Mutating a minibinder against a Janthinobacterium pilus biosynthesis protein

The target was the toxin co-regulated pilus biosynthesis protein Q C-terminal domain-containing protein from Janthinobacterium sp. PC23-8.

Target sequence: MPVSFNLEEDARFETSLESLHKSQAVKVINTLQQIQQAAFLWDDFARNFKWQALSITGSDTYPGANALYGFQIVIDDIGTQMEVIGYTYNEQVIVCSIARPA

Starting binder sequence: MIDLEKFLRENPDFGVNLLIIGYFFVPGIPESIKEKARKIENMSDEEAVELAIELLGNEEAYDFFERMVRRRLRRRQ

Modelled complex:
């Protein structure tokens, strides 16, 4: 099954998106859609985007989630990076947050 | 019953974000709306909210907005 994103399930995502400028929000969502359209298999997605477990200590945990994972995307021509935080459920990435990388 | 148009007008930042998500991820959006939404980053917030309200005429988008507004209201308990 190719990788797909669920942007609705976790309410934290909409809150996170509200903290971005509209121009950045559009670019983030467009980039996620482009990755979804590329139809990566899960092993390829994990390797190409370094989909990795994050520390769960002191962080928000969604009910039922055991761990959060993250990867980075480049959202524009000048190389602006954002970190996508989420977890895997029902063969989708449930997106929880979009943030600037540390 | 939720008055979605009123909610979107009273909460423009929320409505703009729902439009952005809906444009890329909700199936069945008319091409005429998708064409306008491709320029969302160049729209004023007022223009984007009006486009989001126009989108409420589409059944799939209406259902998406209703679910998201209902959830937002529940979180404010």
């Amino acid at each position: 099954m190719p990788v797909s994103f669920n942007l609705e399930e976790d309410a934290r995502f909409e809150t996170s998106l509200e903290s971005l400028h509209k121009s950045q929000a559009v670019k983030v969502i467009n980039t996620l859609q482009q990755i979804q359209q590329a139809a990566f298999l899960w092993d390829d997605f994990a390797r190409n985007f370094k989909w990795q477990a994050l520390s769960i200590t002191g962080s928000d945990t969604y009910p039922g989630a055991n761990a959060l994972y993250g990867f980075q995307i480049v959202i524009d021509d000048i190389g602006t990076q954002m970190e996508v935080i989420g977890y895997t459920y029902n063969e989708q990435v449930i997106v929880c947050s979009i943030a600037r990388p540390a | 019953m939720i008055d979605l148009e009123k909610f979107l007008r009273e909460n423009p930042d929320f409505g703009v974000n729902l439009l952005i998500i809906g444009y890329f991820f909700v199936p069945g959006i008319p091409e005429s709306i998708k064409e306008k939404a491709r320029k969302i980053e160049n729209m004023s917030d007022e223009e984007a909210v009006e486009l989001a309200i126009e989108l409420l005429g589409n059944e799939e988008a209406y259902d998406f907005f209703e679910r998201m507004v209902r959830r937002r209201l529940r979180r404010r308990q």

All structures and binding effects described here were computed with a model, and none were measured.

The binder mutations N17F and I20K together ranked far worse than the starting design, which remained the parent. Both sites lay on binder helix 2, where N17 had rested against target L17 and E18, and I20 against target A25, V26 and I29. The variant had no reliable pose. Putting a charge on that nonpolar patch may have been costly, though the bulkier F17 could also have contributed.

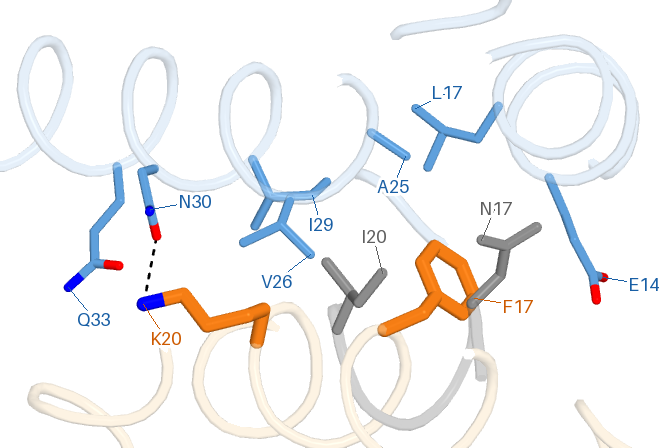
Binder I20K and N17F near target L17, A25, V26 and I29, with old side chains in gray, new ones in orange and target residues in blue. These views use one predicted model apiece and draw its polar contacts as dashes; the text counts only contacts that most of the models share.

I21K with S44I scored below the parent. Binder I21, on helix 2, had packed against target L7, F13 and L17, and lysine retained F13 and L17 but lost L7. In a binder loop, S44 had only grazed target K22, and isoleucine made no lasting contact. A poorer hydrophobic fit at position 21 was a plausible cause.

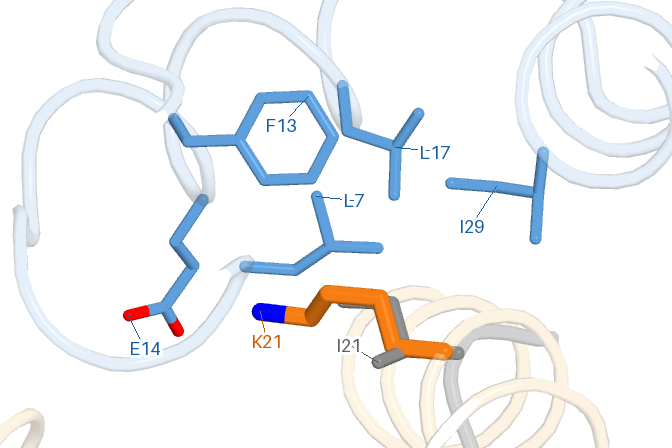
Binder I21K near target L7, F13 and L17.

Combining N17F, I20K, F24Q and E41A was predicted to be strongly deleterious. In the parent, binder F24 on helix 2 lay against target I29, N30 and Q33, and binder E41 on helix 3 touched target S23. The variant could not be placed with confidence. Since N17F and I20K had already scored poorly together, little could be learned about the other two mutations.

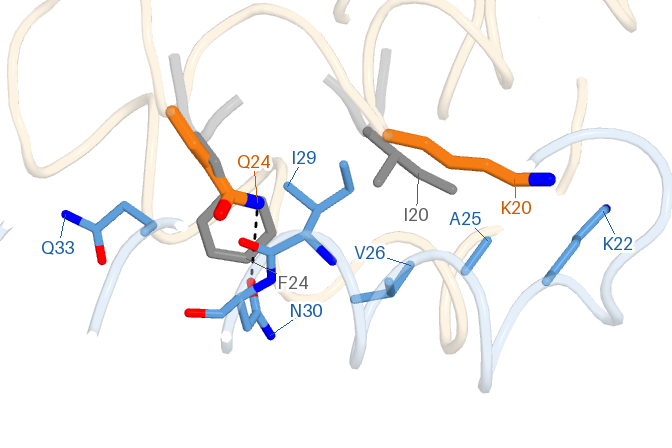
Binder F24Q and I20K near target V26, I29, N30 and Q33.

D45G with R71E ranked much worse and gave no dependable pose. Binder D45, on helix 4, had formed a salt bridge with target K22. Binder R71, on helix 5, had hydrogen-bonded to the backbone of target E8 and E9, touched A11 and paired with E14. Glycine removed one charged partner, while glutamate probably brought repulsion to an acidic surface.

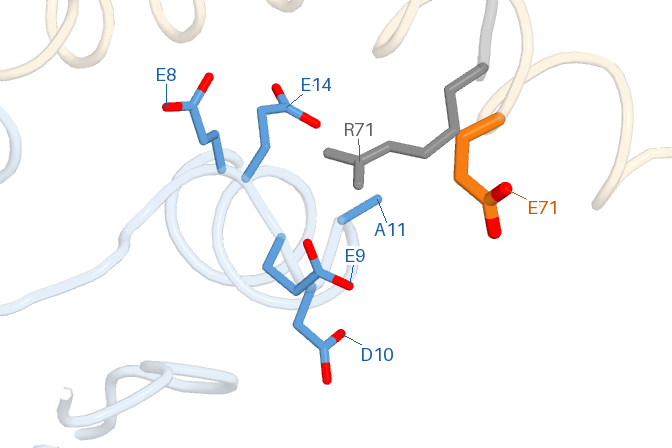
Binder R71E near target E8, E9, A11 and E14.

F24W was predicted to be neutral and was not kept. Tryptophan preserved the packing against target I29, N30 and Q33 and added a hydrogen bond to N30, while binder I40 lost contact with target V26. The site evidently had room for a larger ring, but with no net gain.

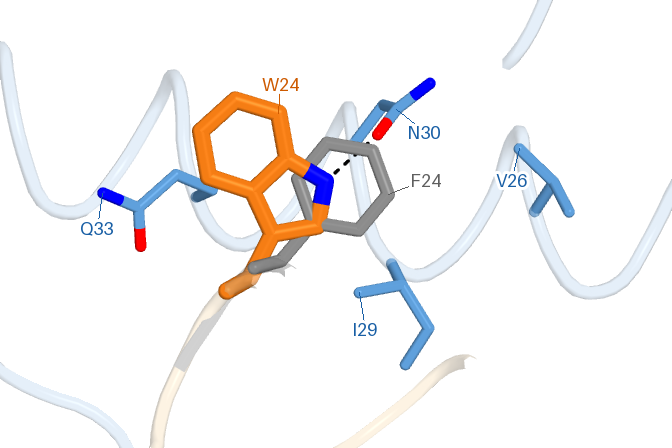
Binder F24W near target I29, N30 and Q33.

E41Y was inferior to the parent by the score. Tyrosine still touched target S23 and also reached target V26, so the contacts did not explain the decline. A large ring may have been awkward here, or the lost negative charge may have mattered near target K27.

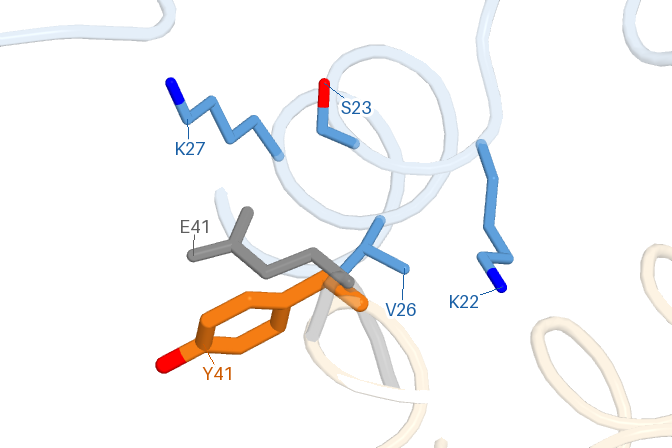
Binder E41Y near target S23, V26 and K27.

The pair I21M and R67K was predicted to impair binding. On binder helix 5, lysine preserved the salt bridge that R67 had made with target E8 and also packed against that residue. Methionine at binder position 21 held target F13 and L17 but, like the earlier lysine, lost L7. That recurrence suggested isoleucine's branched shape mattered, although neither substitution was tested alone.

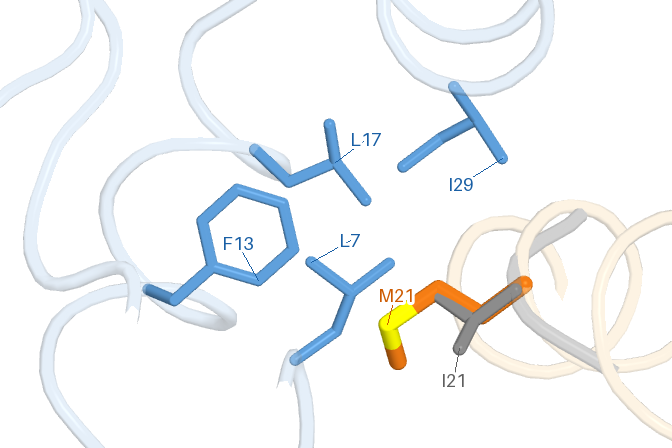
Binder I21M near target L7, F13 and L17.

E41N with F64H ranked worse, and its pose was uncertain. Binder E41 had touched target S23, and binder F64, on helix 5, had lain against target E8. Asparagine shortened and neutralized the first side chain, and histidine made the second more polar. Either could have been responsible.

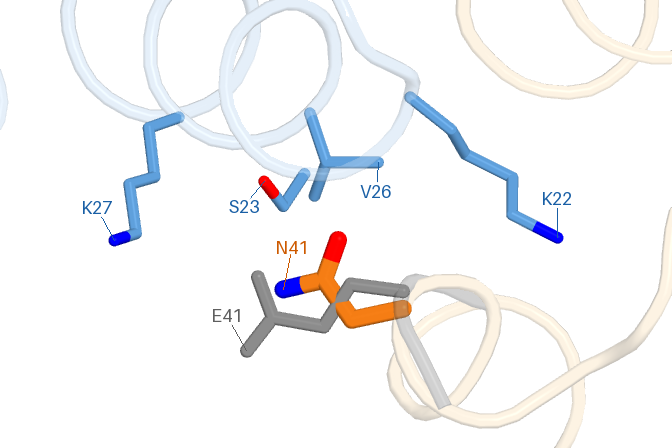
Binder E41N near target S23, V26 and K27.

R67L and R75K together scored far below the parent, with no trustworthy pose. On binder helix 5, R67 had paired with target E8, and R75 had paired with target E14 and hydrogen-bonded to T15. Leucine cannot form a salt bridge, and lysine offers fewer hydrogen-bond donors than arginine, so the hold on this acidic region probably loosened.

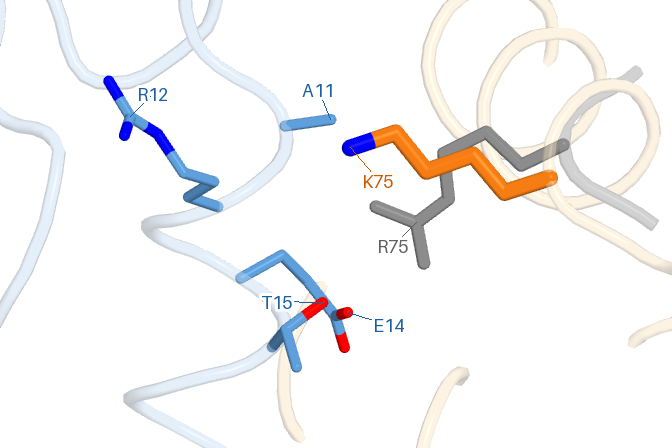
Binder R75K near target E14 and T15.

F64D alone was predicted to impair binding severely, and the model found no convincing placement. The binder's phenylalanine had packed against target E8. Aspartate removed that broad nonpolar surface and put a negative charge near the glutamate, a likely source of repulsion. It may also have disturbed the binder's own packing.

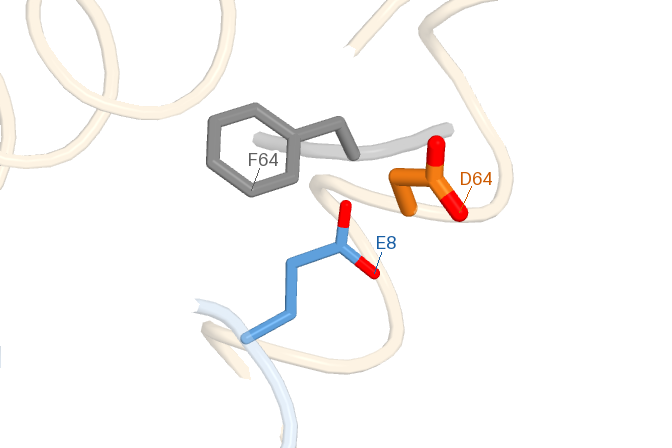
Binder F64D near target E8.

F24K ranked better and became the parent. Lysine kept the contacts with target I29 and Q33, though not N30. Elsewhere, binder E41 gained target V26 and binder N17 lost target E18. The contacts offered no clear explanation, but a flexible chain with a polar tip may have suited this mix of aliphatic and amide side chains better than either aromatic ring.

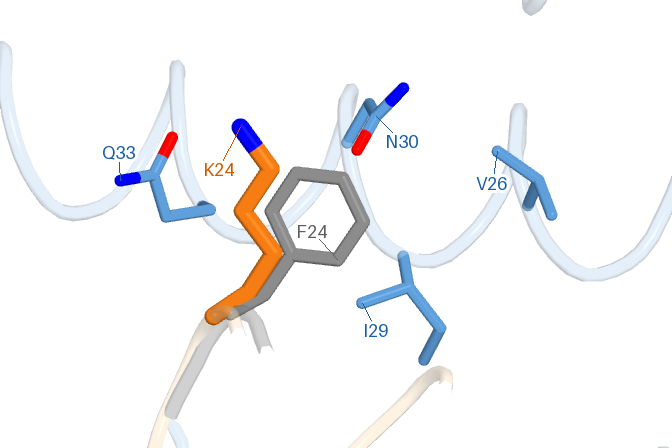
Binder F24K near target I29, N30 and Q33.

Y23S with M43D was predicted to be deleterious. Binder Y23, on helix 2, had only brushed target V26 and N30, and serine made no persistent contact. At binder loop position 43, the backbone hydrogen bond to target K22 survived, but aspartate gained no salt bridge. With so little altered at the interface, lost packing within the binder was one possible cause.

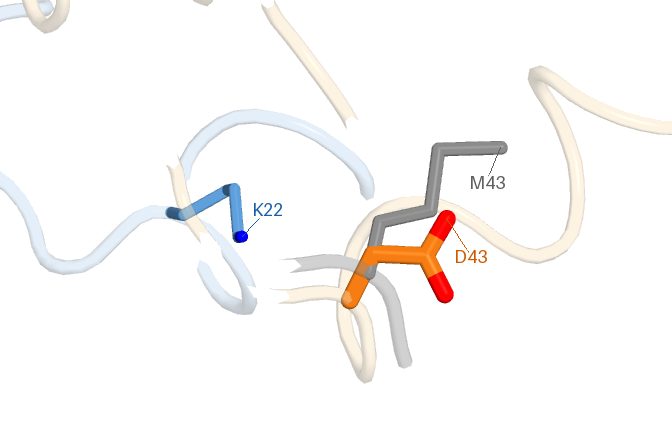
Binder M43D near target K22.

P12K with D13R scored above the parent and was carried forward. Neither original residue, both on binder helix 2, had held a steady contact with the target, and K12 made none either. R13, however, hydrogen-bonded to the backbone of target L20 and lay against target K22. Arginine's long reach was the likelier source of the gain, although replacing the proline could also have helped.

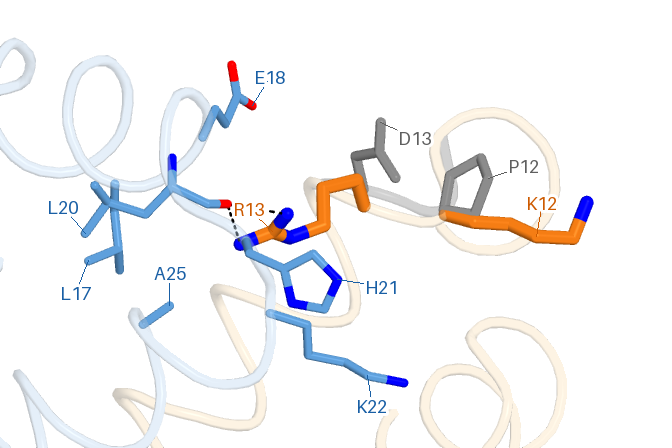
Binder D13R and P12K near target L20, H21 and K22.

F14K was strongly inferior by the score and left the pose unresolved. Binder F14, on helix 2, had only skimmed target E14 and E18. Lysine might seem a natural partner for those glutamates, so the interface did not account for the result. The phenylalanine may instead have supported the binder's fold.

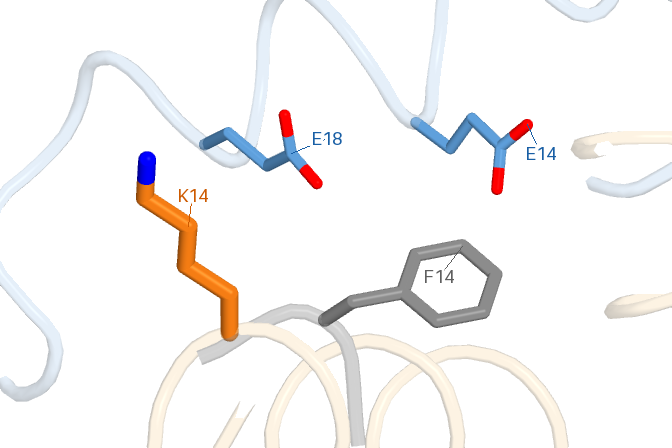
Binder F14K near target E14 and E18, with the variant laid onto the parent's pose.

G28N scored about level with the parent and was not adopted. Neither glycine nor asparagine at this binder loop position engaged the target consistently, in keeping with a site outside the interface.

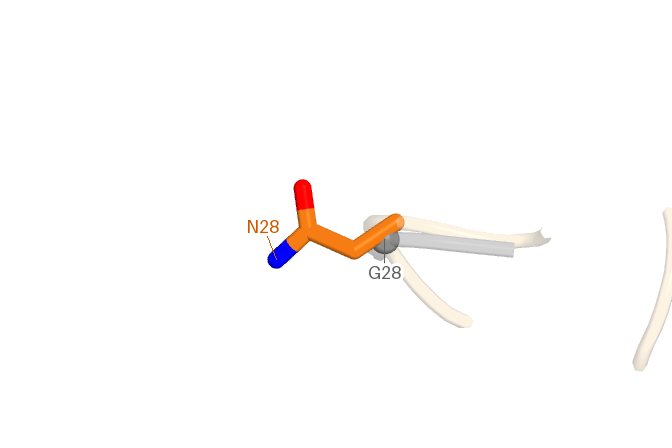
Binder G28N, with no target residue close enough to be drawn.

The combination of I21V, S44F, M68F and R71I ranked far worse, without a credible pose. Binder I21 had packed against target L7, F13, L17 and I29, while binder S44 had scarcely touched target K22. On binder helix 5, M68 had lain against target E8 and E14, and R71 had made its backbone hydrogen bonds and E14 salt bridge. Isoleucine's side chain could supply none of those polar links, and valine may have underfilled the hydrophobic patch, but the individual effects were inseparable.

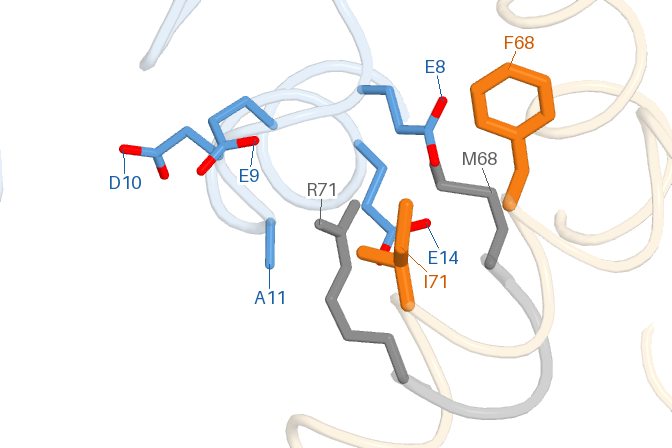
Binder R71I and M68F near target E8, E9, A11 and E14, with the variant laid onto the parent's pose.

Y23V, I33V, N42E and V69A together were predicted to improve binding, and this variant became the parent. Binder Y23 had made only glancing contact with target N30. None of the new side chains, spread over binder helices 2, 3 and 5, touched the target steadily. Binder I40 gained a backbone hydrogen bond to target K22, and binder I21 lost target F13. The benefit may have come from a small repositioning, with no single mutation identifiable as its source.

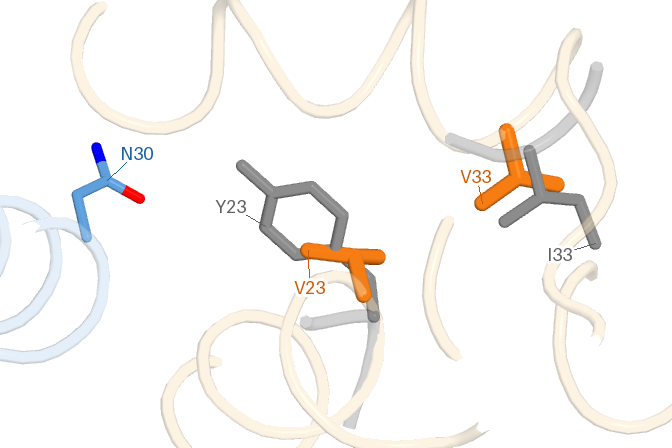
Binder Y23V and I33V, shown with target N30.

F14L with E41P was predicted to be neutral, so the parent stayed. Binder F14 had by then packed against target E14, whereas leucine only grazed E14 and E18. Proline kept the contacts of binder E41 with target S23 and V26 but gave up its salt bridge to K27. Binder I40 also lost its backbone bond to target K22, and binder M68 lost target E14. Tolerance of leucine, unlike lysine, fitted a need for hydrophobicity at position 14, and the K27 salt bridge appeared dispensable in this combination.

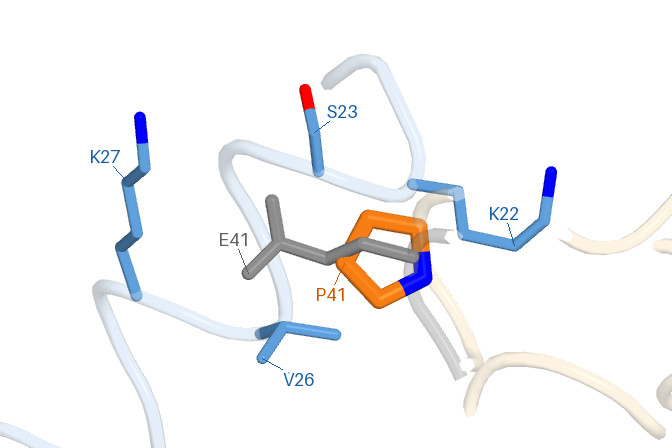
Binder E41P near target S23, V26 and K27.

Together, I21F, K24L, F64L and R75Q scored well below the parent, a large drop. Binder F21 kept target L7, L17 and I29 and added F13, L20, A25 and V28. Binder L24 retained a backbone hydrogen bond to target Q33 but lost the packing on I29 and Q33 and a hydrogen bond that K24 had acquired to N30. Binder L64 still touched target E8. Binder Q75 merely brushed target A11 and E14, forfeiting the E14 salt bridge, and binder E41 lost its pairing with target K27. These losses may have outweighed the wider packing, or F21 may have been too bulky.

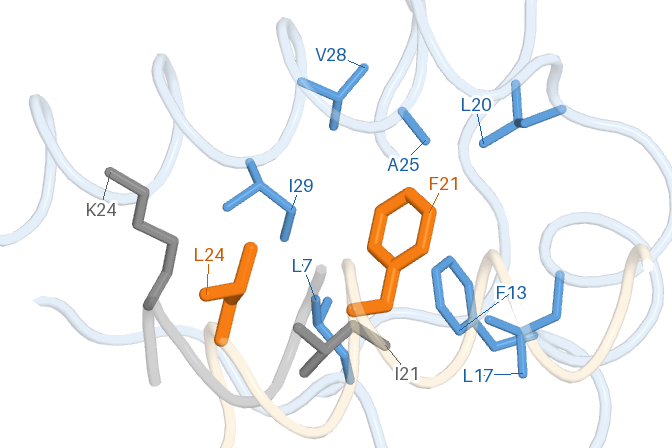
Binder I21F and K24L near target L7, F13, L17 and I29.

The best design overall carried P12K, D13R, Y23V, F24K, I33V, N42E and V69A. It ranked far better than the start and had a confidently predicted interface.

Final binder sequence: MIDLEKFLRENKRFGVNLLIIGVKFVPGIPESVKEKARKIEEMSDEEAVELAIELLGNEEAYDFFERMARRRLRRRQ

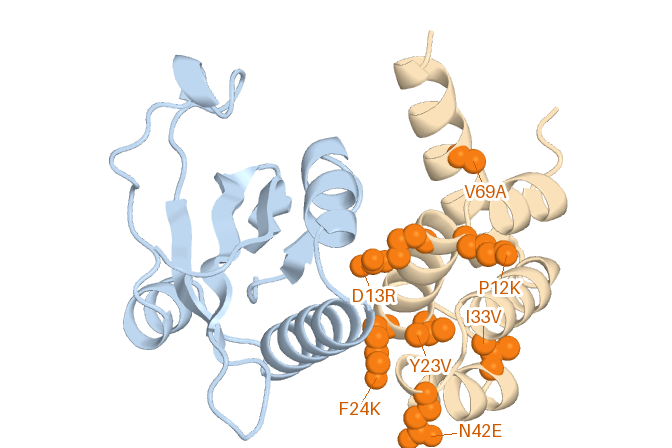
The final complex, with the target in pale blue, the binder in pale orange and side chains that differ from the start as orange spheres.

The predictions favored a hydrophobic center on binder helix 2, with I20, I21 and F25 covering target L7, L17, A25, V26, I29 and L32. Every variant that replaced either isoleucine ranked worse, although all carried other mutations. Beside this center, lysine at binder position 24 was preferred to aromatic rings near target I29, N30 and Q33, and arginine at position 13 reached the backbone of target L20.

Around the center, the predictions favored complementary charges. Binder R67, R72 and R75 paired with the acidic patch of target E8, E14 and E18, while R71 bonded to the backbone of E8 and E9, and F64 and M68 supplied nonpolar packing. Target K22 was held by the acidic binder D45, by the backbone of I40 and M43, and by packing from V16.

The changes to avoid, by these predictions, were acidic residues facing the target's glutamates, loss of the helix 5 arginines, lysine in the hydrophobic center or at binder position 14, and tyrosine at position 41. Extra contacts alone did not reliably make a design rank better.